A tryptophan on one helix of the target, a bacterial putative zinc-binding domain protein, lay among the hydrophobic side chains of the binding site, with arginines and lysines nearby. A 66-residue minibinder was varied against this site. All structures and changes in binding came from computational prediction, and none was measured in the lab.

Target sequence: MTSNDTKGQRLRQARLKRAKALEGIDPRRDPAPQGAVPADLAELAHNNTYDLLPRFYIDRAIVCRRCGTEEVWPAERQKWWYEVAKGNINTDAVLCRSCRETEKTRKAEARRSHLEGVARKRAKHGN

Starting binder sequence: SRAERFFERLEEEFRELEEEDDEDDKELKEEFKRLKAEGPPNDEMVERMIKYMREAMSDFFKEGNN

Structure prediction before any mutation:
């Protein structure tokens, strides 16, 4: 006895399937499909590329580099990364949400340990 | 000014992201709040915020050639 078909699981799988079906679309050259998120080209001026810039974003399937899980990288999160965080257009998300959260926790712990080590050295040497 | 437009855009983006309940967004929102408290937006503050966001997220985004 197992519950394998939750509503949320079906929606996630349907969204992933659609993203895979759209993988042939080129956001630089093709017409925007229904539901595409428009790109603001003025916000992409930080890129120094020989190719055209995307005119829109669509959901993309990614395979997590850490765990191998397939996940959708939503068009809205792509817009944020490229236009707001000013990520380079040649970069892509490489971790699923779960592995991203795990890595964020690891980085926060490493940063805290580093700061404590610096404080200890200053106190030990006095000046 | 360009700095004012950046801060207005970023504030709007963070407002829209609140509905996703993403822990990454929380850290970035707190840094943005700290920067706003320093005074009126200027180009140096814009560059610092972009650098902070890029550094905070850099391990999660790589060139997709492998």
């Amino acid at each position: 006895m197992t519950s394998n078909d939750t509503k949320g699981q079906r929606l996630r799988q349907a969204r992933l399937k659609r993203a895979k079906a759209l993988e042939g679309i080129d956001p630089r050259r093709d017409p925007a499909p229904q539901g595409a998120v428009p790109a603001d080209l003025a916000e992409l001026a930080h890129n120094n590329t020989y190719d055209l810039l995307p005119r829109f974003y669509i959901d993309r399937a990614i395979v997590c580099r850490r765990c191998g899980t397939e996940e959708v990288w939503p068009a809205e999160r792509q817009k944020w990364w490229y236009e707001v965080a000013k990520g380079n257009i040649n970069t892509d998300a490489v971790l699923c949400r779960s592995c991203r959260e795990t890595e964020k926790t690891r980085k926060a712990e490493a940063r805290r340990s580093h700061l404590e080590g610096v404080a200890r050295k200053r106190a030990k040497h006095g000046n | 000014s360009r700095a004012e437009r950046f801060f207005e855009r970023l504030e709007e983006e963070f407002r829209e992201l609140e509905e996703e309940d993403d822990e990454d967004d929380k850290e970035l929102k707190e840094e943005f709040k700290r920067l706003k408290a320093e005074g009126p937006p200027n180009d140096e503050m814009v560059e610092r915020m972009i650098k902070y966001m890029r550094e905070a997220m850099s391990d999660f985004f790589k060139e997709g050639n492998n």

That tryptophan, target W80, initially touched binder L17, L28, M53 and M57. Each variant was made from, and compared with, the best design so far, called the parent sequence.

## M53E

Binder M53, in helix 3, rested against target W80, V84 and A85. The M53E variant was expected to bind more weakly than the parent sequence and was dropped. It could not be placed reliably on the target, plausibly because a charge was costly to bury in this hydrophobic patch.

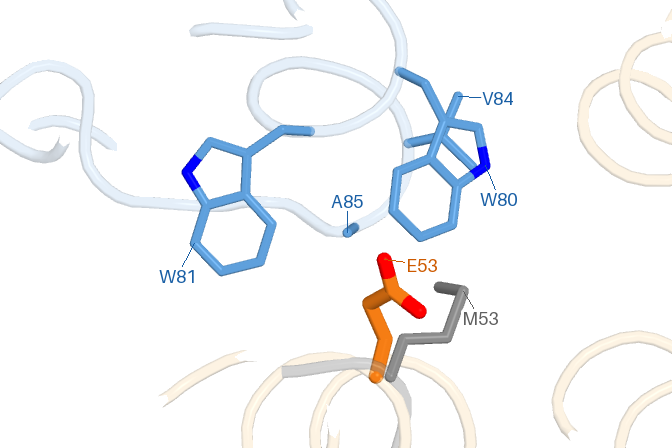
M53E laid onto the parent's pose, with the old side chain gray, the new one orange, and target W80, W81, V84 and A85 blue. Throughout, dashed lines are the polar contacts of just the one model drawn; the discussion ignores those that don't recur across predictions.

## L17F

Binder L17, in the loop after helix 1, touched target R77 and W80. The L17F variant was predicted to bind more strongly and became the parent sequence. Phenylalanine met the same partners, probably offering a broader, flatter face to the indole and arginine.

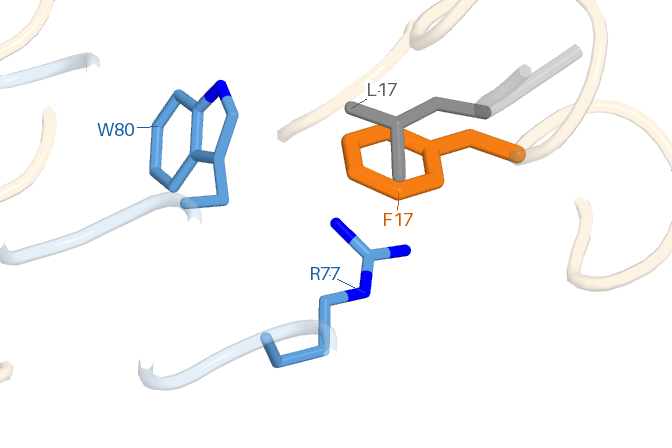
L17F beside target R77 and W80.

## M57E and E63I

Binder M57, in helix 3, lay against target W80 and W81, and binder E63, in the tail, against target N90. For M57E with E63I, the computed result was a loss in binding, and neither was kept. E57 still touched target W80 and formed salt bridges with R100 and K104, while neighboring salt bridges rearranged. I63 only grazed target R65, N90 and T91. Poorer hydrophobic packing at position 57 was a likely cause, though neither replacement was tested alone.

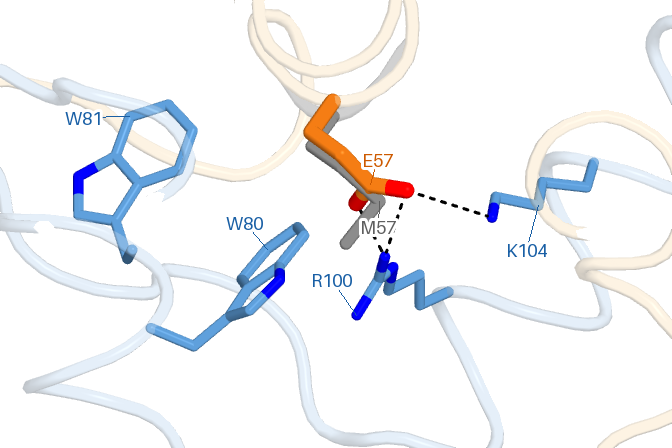
M57E among target W80, W81, R100 and K104.

## E63D

E63D shortened the binder side chain that touched target N90. In silico, affinity was about the same, and the parent sequence stayed. Aspartate preserved both charge and contact, which may explain the tolerance.

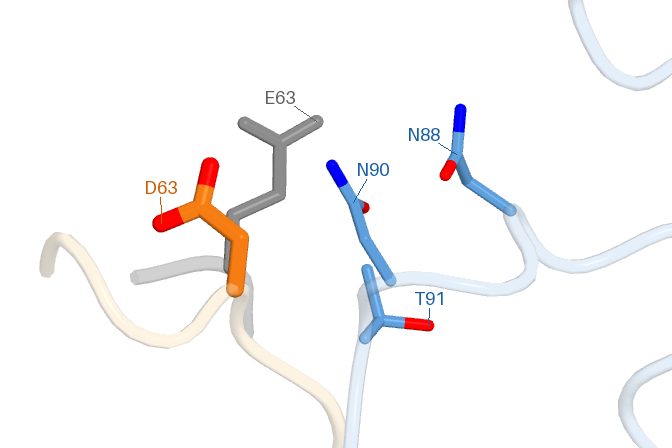
E63D near target N88, N90 and T91.

## R54L

Binder R54, in helix 3, only brushed target W81, A85 and K86. The R54L variant was expected to bind far more weakly and was discarded. No dependable complex emerged. Such light contacts hardly explained the loss, although arginine had donated a hydrogen bond to the target K86 backbone in the starting design, which leucine's side chain could not do.

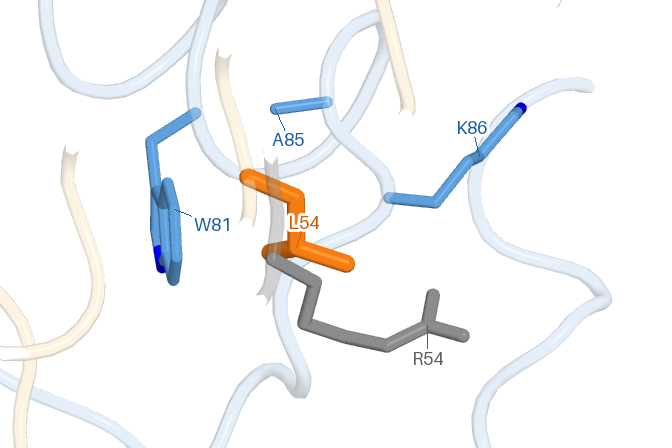
R54L beside target W81, A85 and K86.

## R54W

R54W put a large aromatic in place of the same binder arginine, next to target W81, A85 and K86. In the model, the variant bound far less strongly than the parent sequence, so R54 remained. Its placement was also uncertain, suggesting that this position needed a flexible polar group more than hydrophobic bulk.

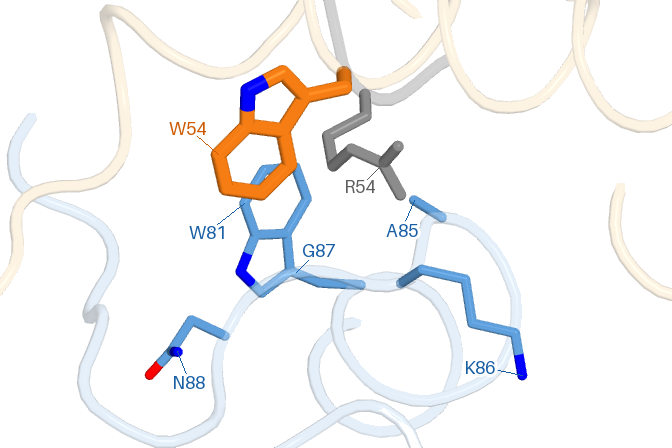
R54W with target W81, A85, K86, G87 and N88.

## D25F

Binder D25, in helix 2, formed a salt bridge with target R77. For D25F, the prediction was a gain in binding, and the replacement was carried forward. The ring lay against target R77 and W80, while binder D22 lost its bridge to target R100. Covering more of the tryptophan apparently outweighed the lost charge pairs.

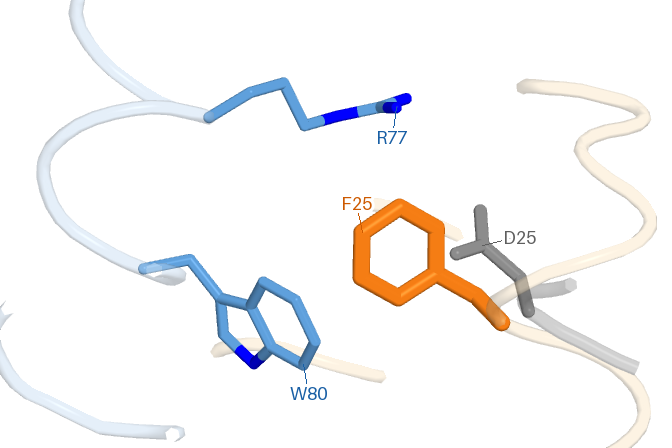
D25F beside target R77 and W80.

## D24E and M57I

Binder D24, in helix 2, paired with target R100, and binder M57 touched target W80 and W81. In silico, D24E with M57I lowered affinity sharply, and both were dropped. No binding mode could be trusted. The longer acid or the branched isoleucine may have fitted poorly, but their effects could not be separated.

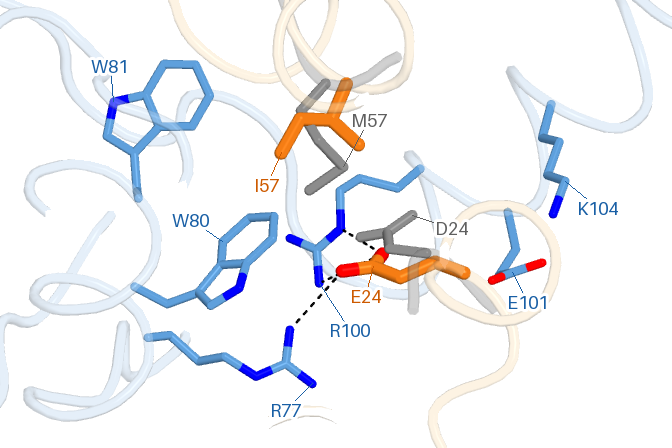
D24E and M57I with target R77, W80, W81, R100, E101 and K104.

## F60H

Binder F60, ending helix 3, nestled against target L95, R100, E103 and K104 and shared a backbone hydrogen bond with V94. The F60H variant was expected to bind more weakly and was set aside. Histidine kept the backbone bond but packed only against target R100, which regained its bridge to binder D22. The smaller, more polar ring probably filled the space less well.

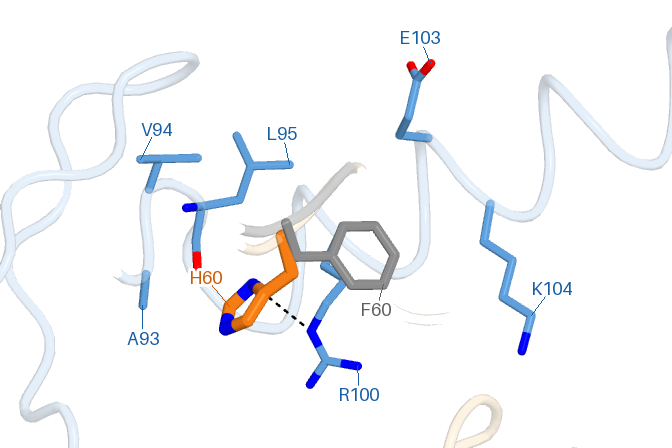
F60H among target A93, V94, L95, R100, E103 and K104.

## E13S

Binder E13, in helix 1, leaned on target W80. The E13S variant was modelled as binding more strongly and became the parent sequence. Serine only skimmed target W80 and V84, while binder F17 gained contact with target E76. Removing a long, charged side chain may have let the nearby aromatics settle.

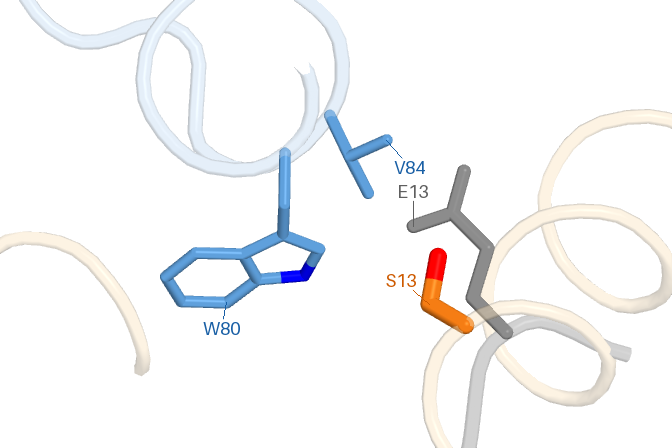
E13S near target W80 and V84.

## F61I

Binder F61, just past helix 3, sat against target W73, W81, D92 and A93. For F61I, the computed result was a large loss in binding, so the parent sequence stood. Isoleucine touched target W81, T91 and D92 but missed W73 and A93, probably lacking the ring's reach. Elsewhere, binder D59 gained packing against target E103 and K107, and binder E20 lost a hydrogen bond to target R97.

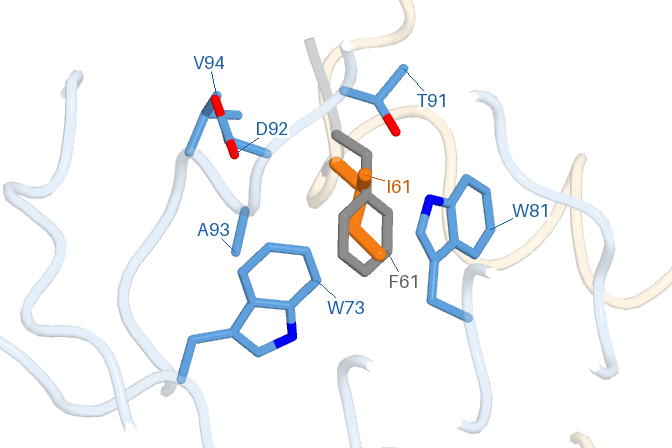
F61I among target W73, W81, T91, D92, A93 and V94.

## K62P

Binder K62, in the tail, touched target V94 and shared a backbone hydrogen bond with target D92. In silico, K62P lowered affinity greatly and was not kept. Both contacts persisted, so they did not explain the result. Proline's rigid ring may have strained this stretch of backbone.

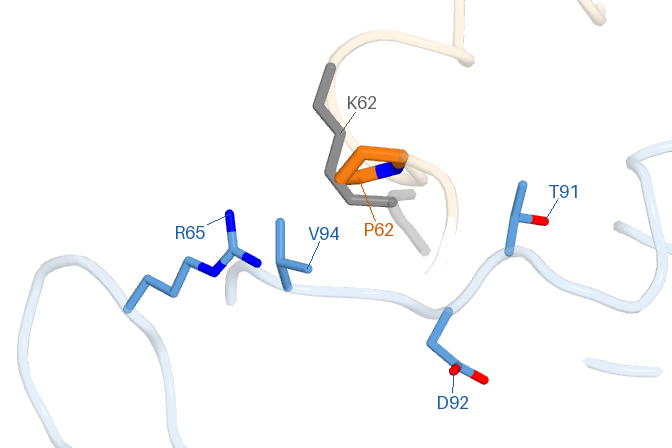
K62P near target R65, T91, D92 and V94.

## R54Q and G64P

Binder R54 now touched target A85 and K86 and hydrogen-bonded to the K86 backbone, while G64 in the binder's tail grazed target R65, N90 and D92. The variant with R54Q and G64P was expected to bind more tightly, and both entered the parent sequence.

Q54 hydrogen-bonded to the backbones of target A85 and K86, and the backbones of binder P64 and N66 bonded to target R65. Binder L10 gained contact with target V84, while binder D24 lost a bridge to target K104. The flexible polar amide, a stiffer tail, or both could have been responsible.

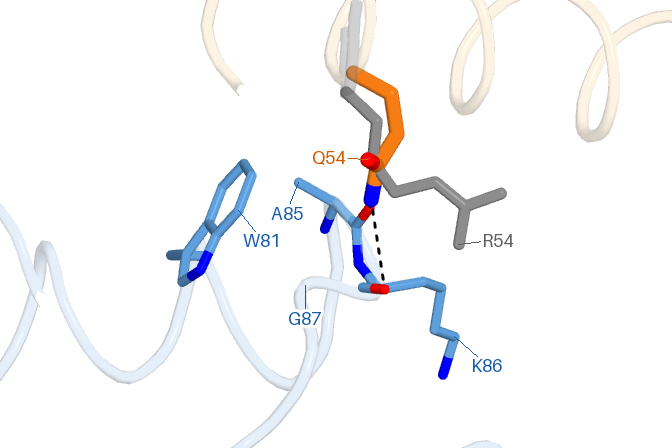
R54Q beside target W81, A85, K86 and G87.

## E23K and M57I

Binder E23, in helix 2, scarcely reached target E101, and binder M57 rested on target W80. With E23K and M57I, the variant was predicted to bind less strongly than the parent sequence and was dropped. K23 made no lasting contact, while I57 touched target W80 and W81. Binder D22 and E27 gained bridges to target R100 and K104, respectively, so the contacts did not account for the loss. Isoleucine's branching may have suited the helix poorly, but it was never tested alone.

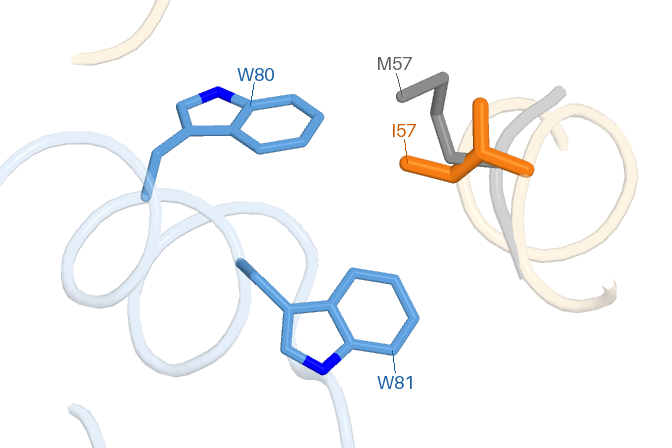
M57I beside target W80 and W81.

## F61R

Binder F61 still lay against target W73, W81, D92 and A93. For F61R, the prediction was a loss in binding, and phenylalanine stayed. Arginine only brushed target T91, D92 and V94. Binder N66 lost its bond to target R65, though binder D24 regained its bridge to target K104. As with isoleucine, poorer contact with the tryptophan pair was the likely cost.

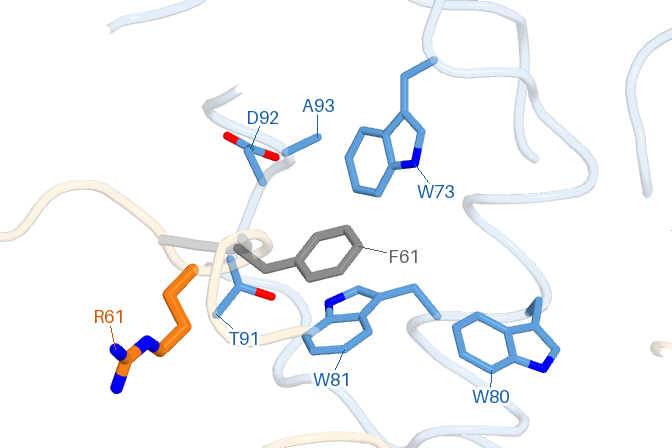
F61R with target W73, W80, W81, T91, D92 and A93.

## A56V

Binder A56, in helix 3, had no consistent contact with the target. In silico, A56V left affinity essentially unchanged and was not adopted. Valine also stayed clear of the target, which probably explained the tolerance, even though binder D22 and D24 gained bridges to target R100 and K104, respectively.

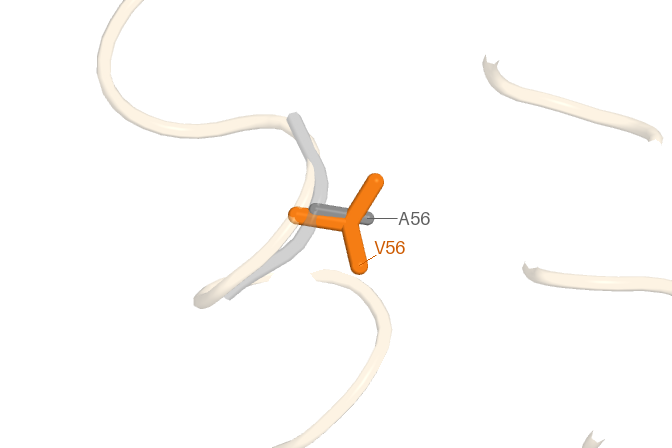
A56V, with no target residue close enough to be drawn.

## The resulting design

The best design carried E13S, L17F, D25F, R54Q and G64P. It was predicted to bind far more strongly than the start, with a confidently modelled interface.

Final binder sequence: SRAERFFERLEESFREFEEEDDEDFKELKEEFKRLKAEGPPNDEMVERMIKYMQEAMSDFFKEPNN

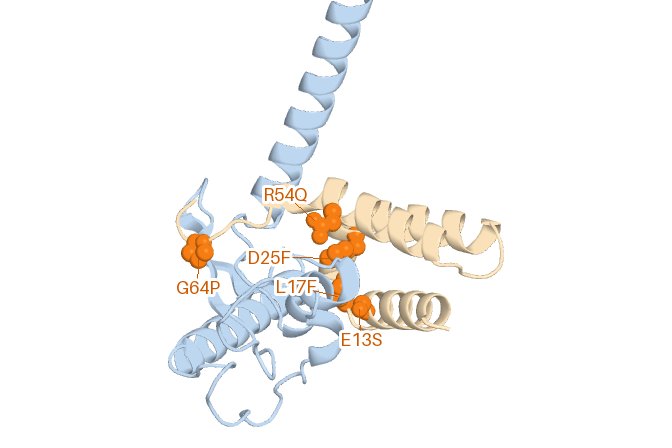
The final complex, with the target pale blue, the binder pale orange, and side chains that differ from the start as orange spheres.

The predictions favored hydrophobic cover for target W80: phenylalanines at binder positions 17 and 25, both also lying against target R77, and methionine at 53, with a small serine nearby at 13. Methionine at 57 also seemed preferable, though it was only replaced in paired variants. Phenylalanine was favored at 60, against target L95 and its charged neighbors, and at 61, against target W73 and W81. Position 54 appeared to need a flexible hydrogen-bond donor for the target backbone around K86, and glutamine there did well together with proline at 64.

The predictions argued against an acid at binder position 53, hydrophobic bulk at 54, replacing either phenyl ring at 60 or 61, and proline at 62, where the binder's backbone paired with the target's. Extra salt bridges to target R100 and K104 were no reliable route to stronger predicted binding.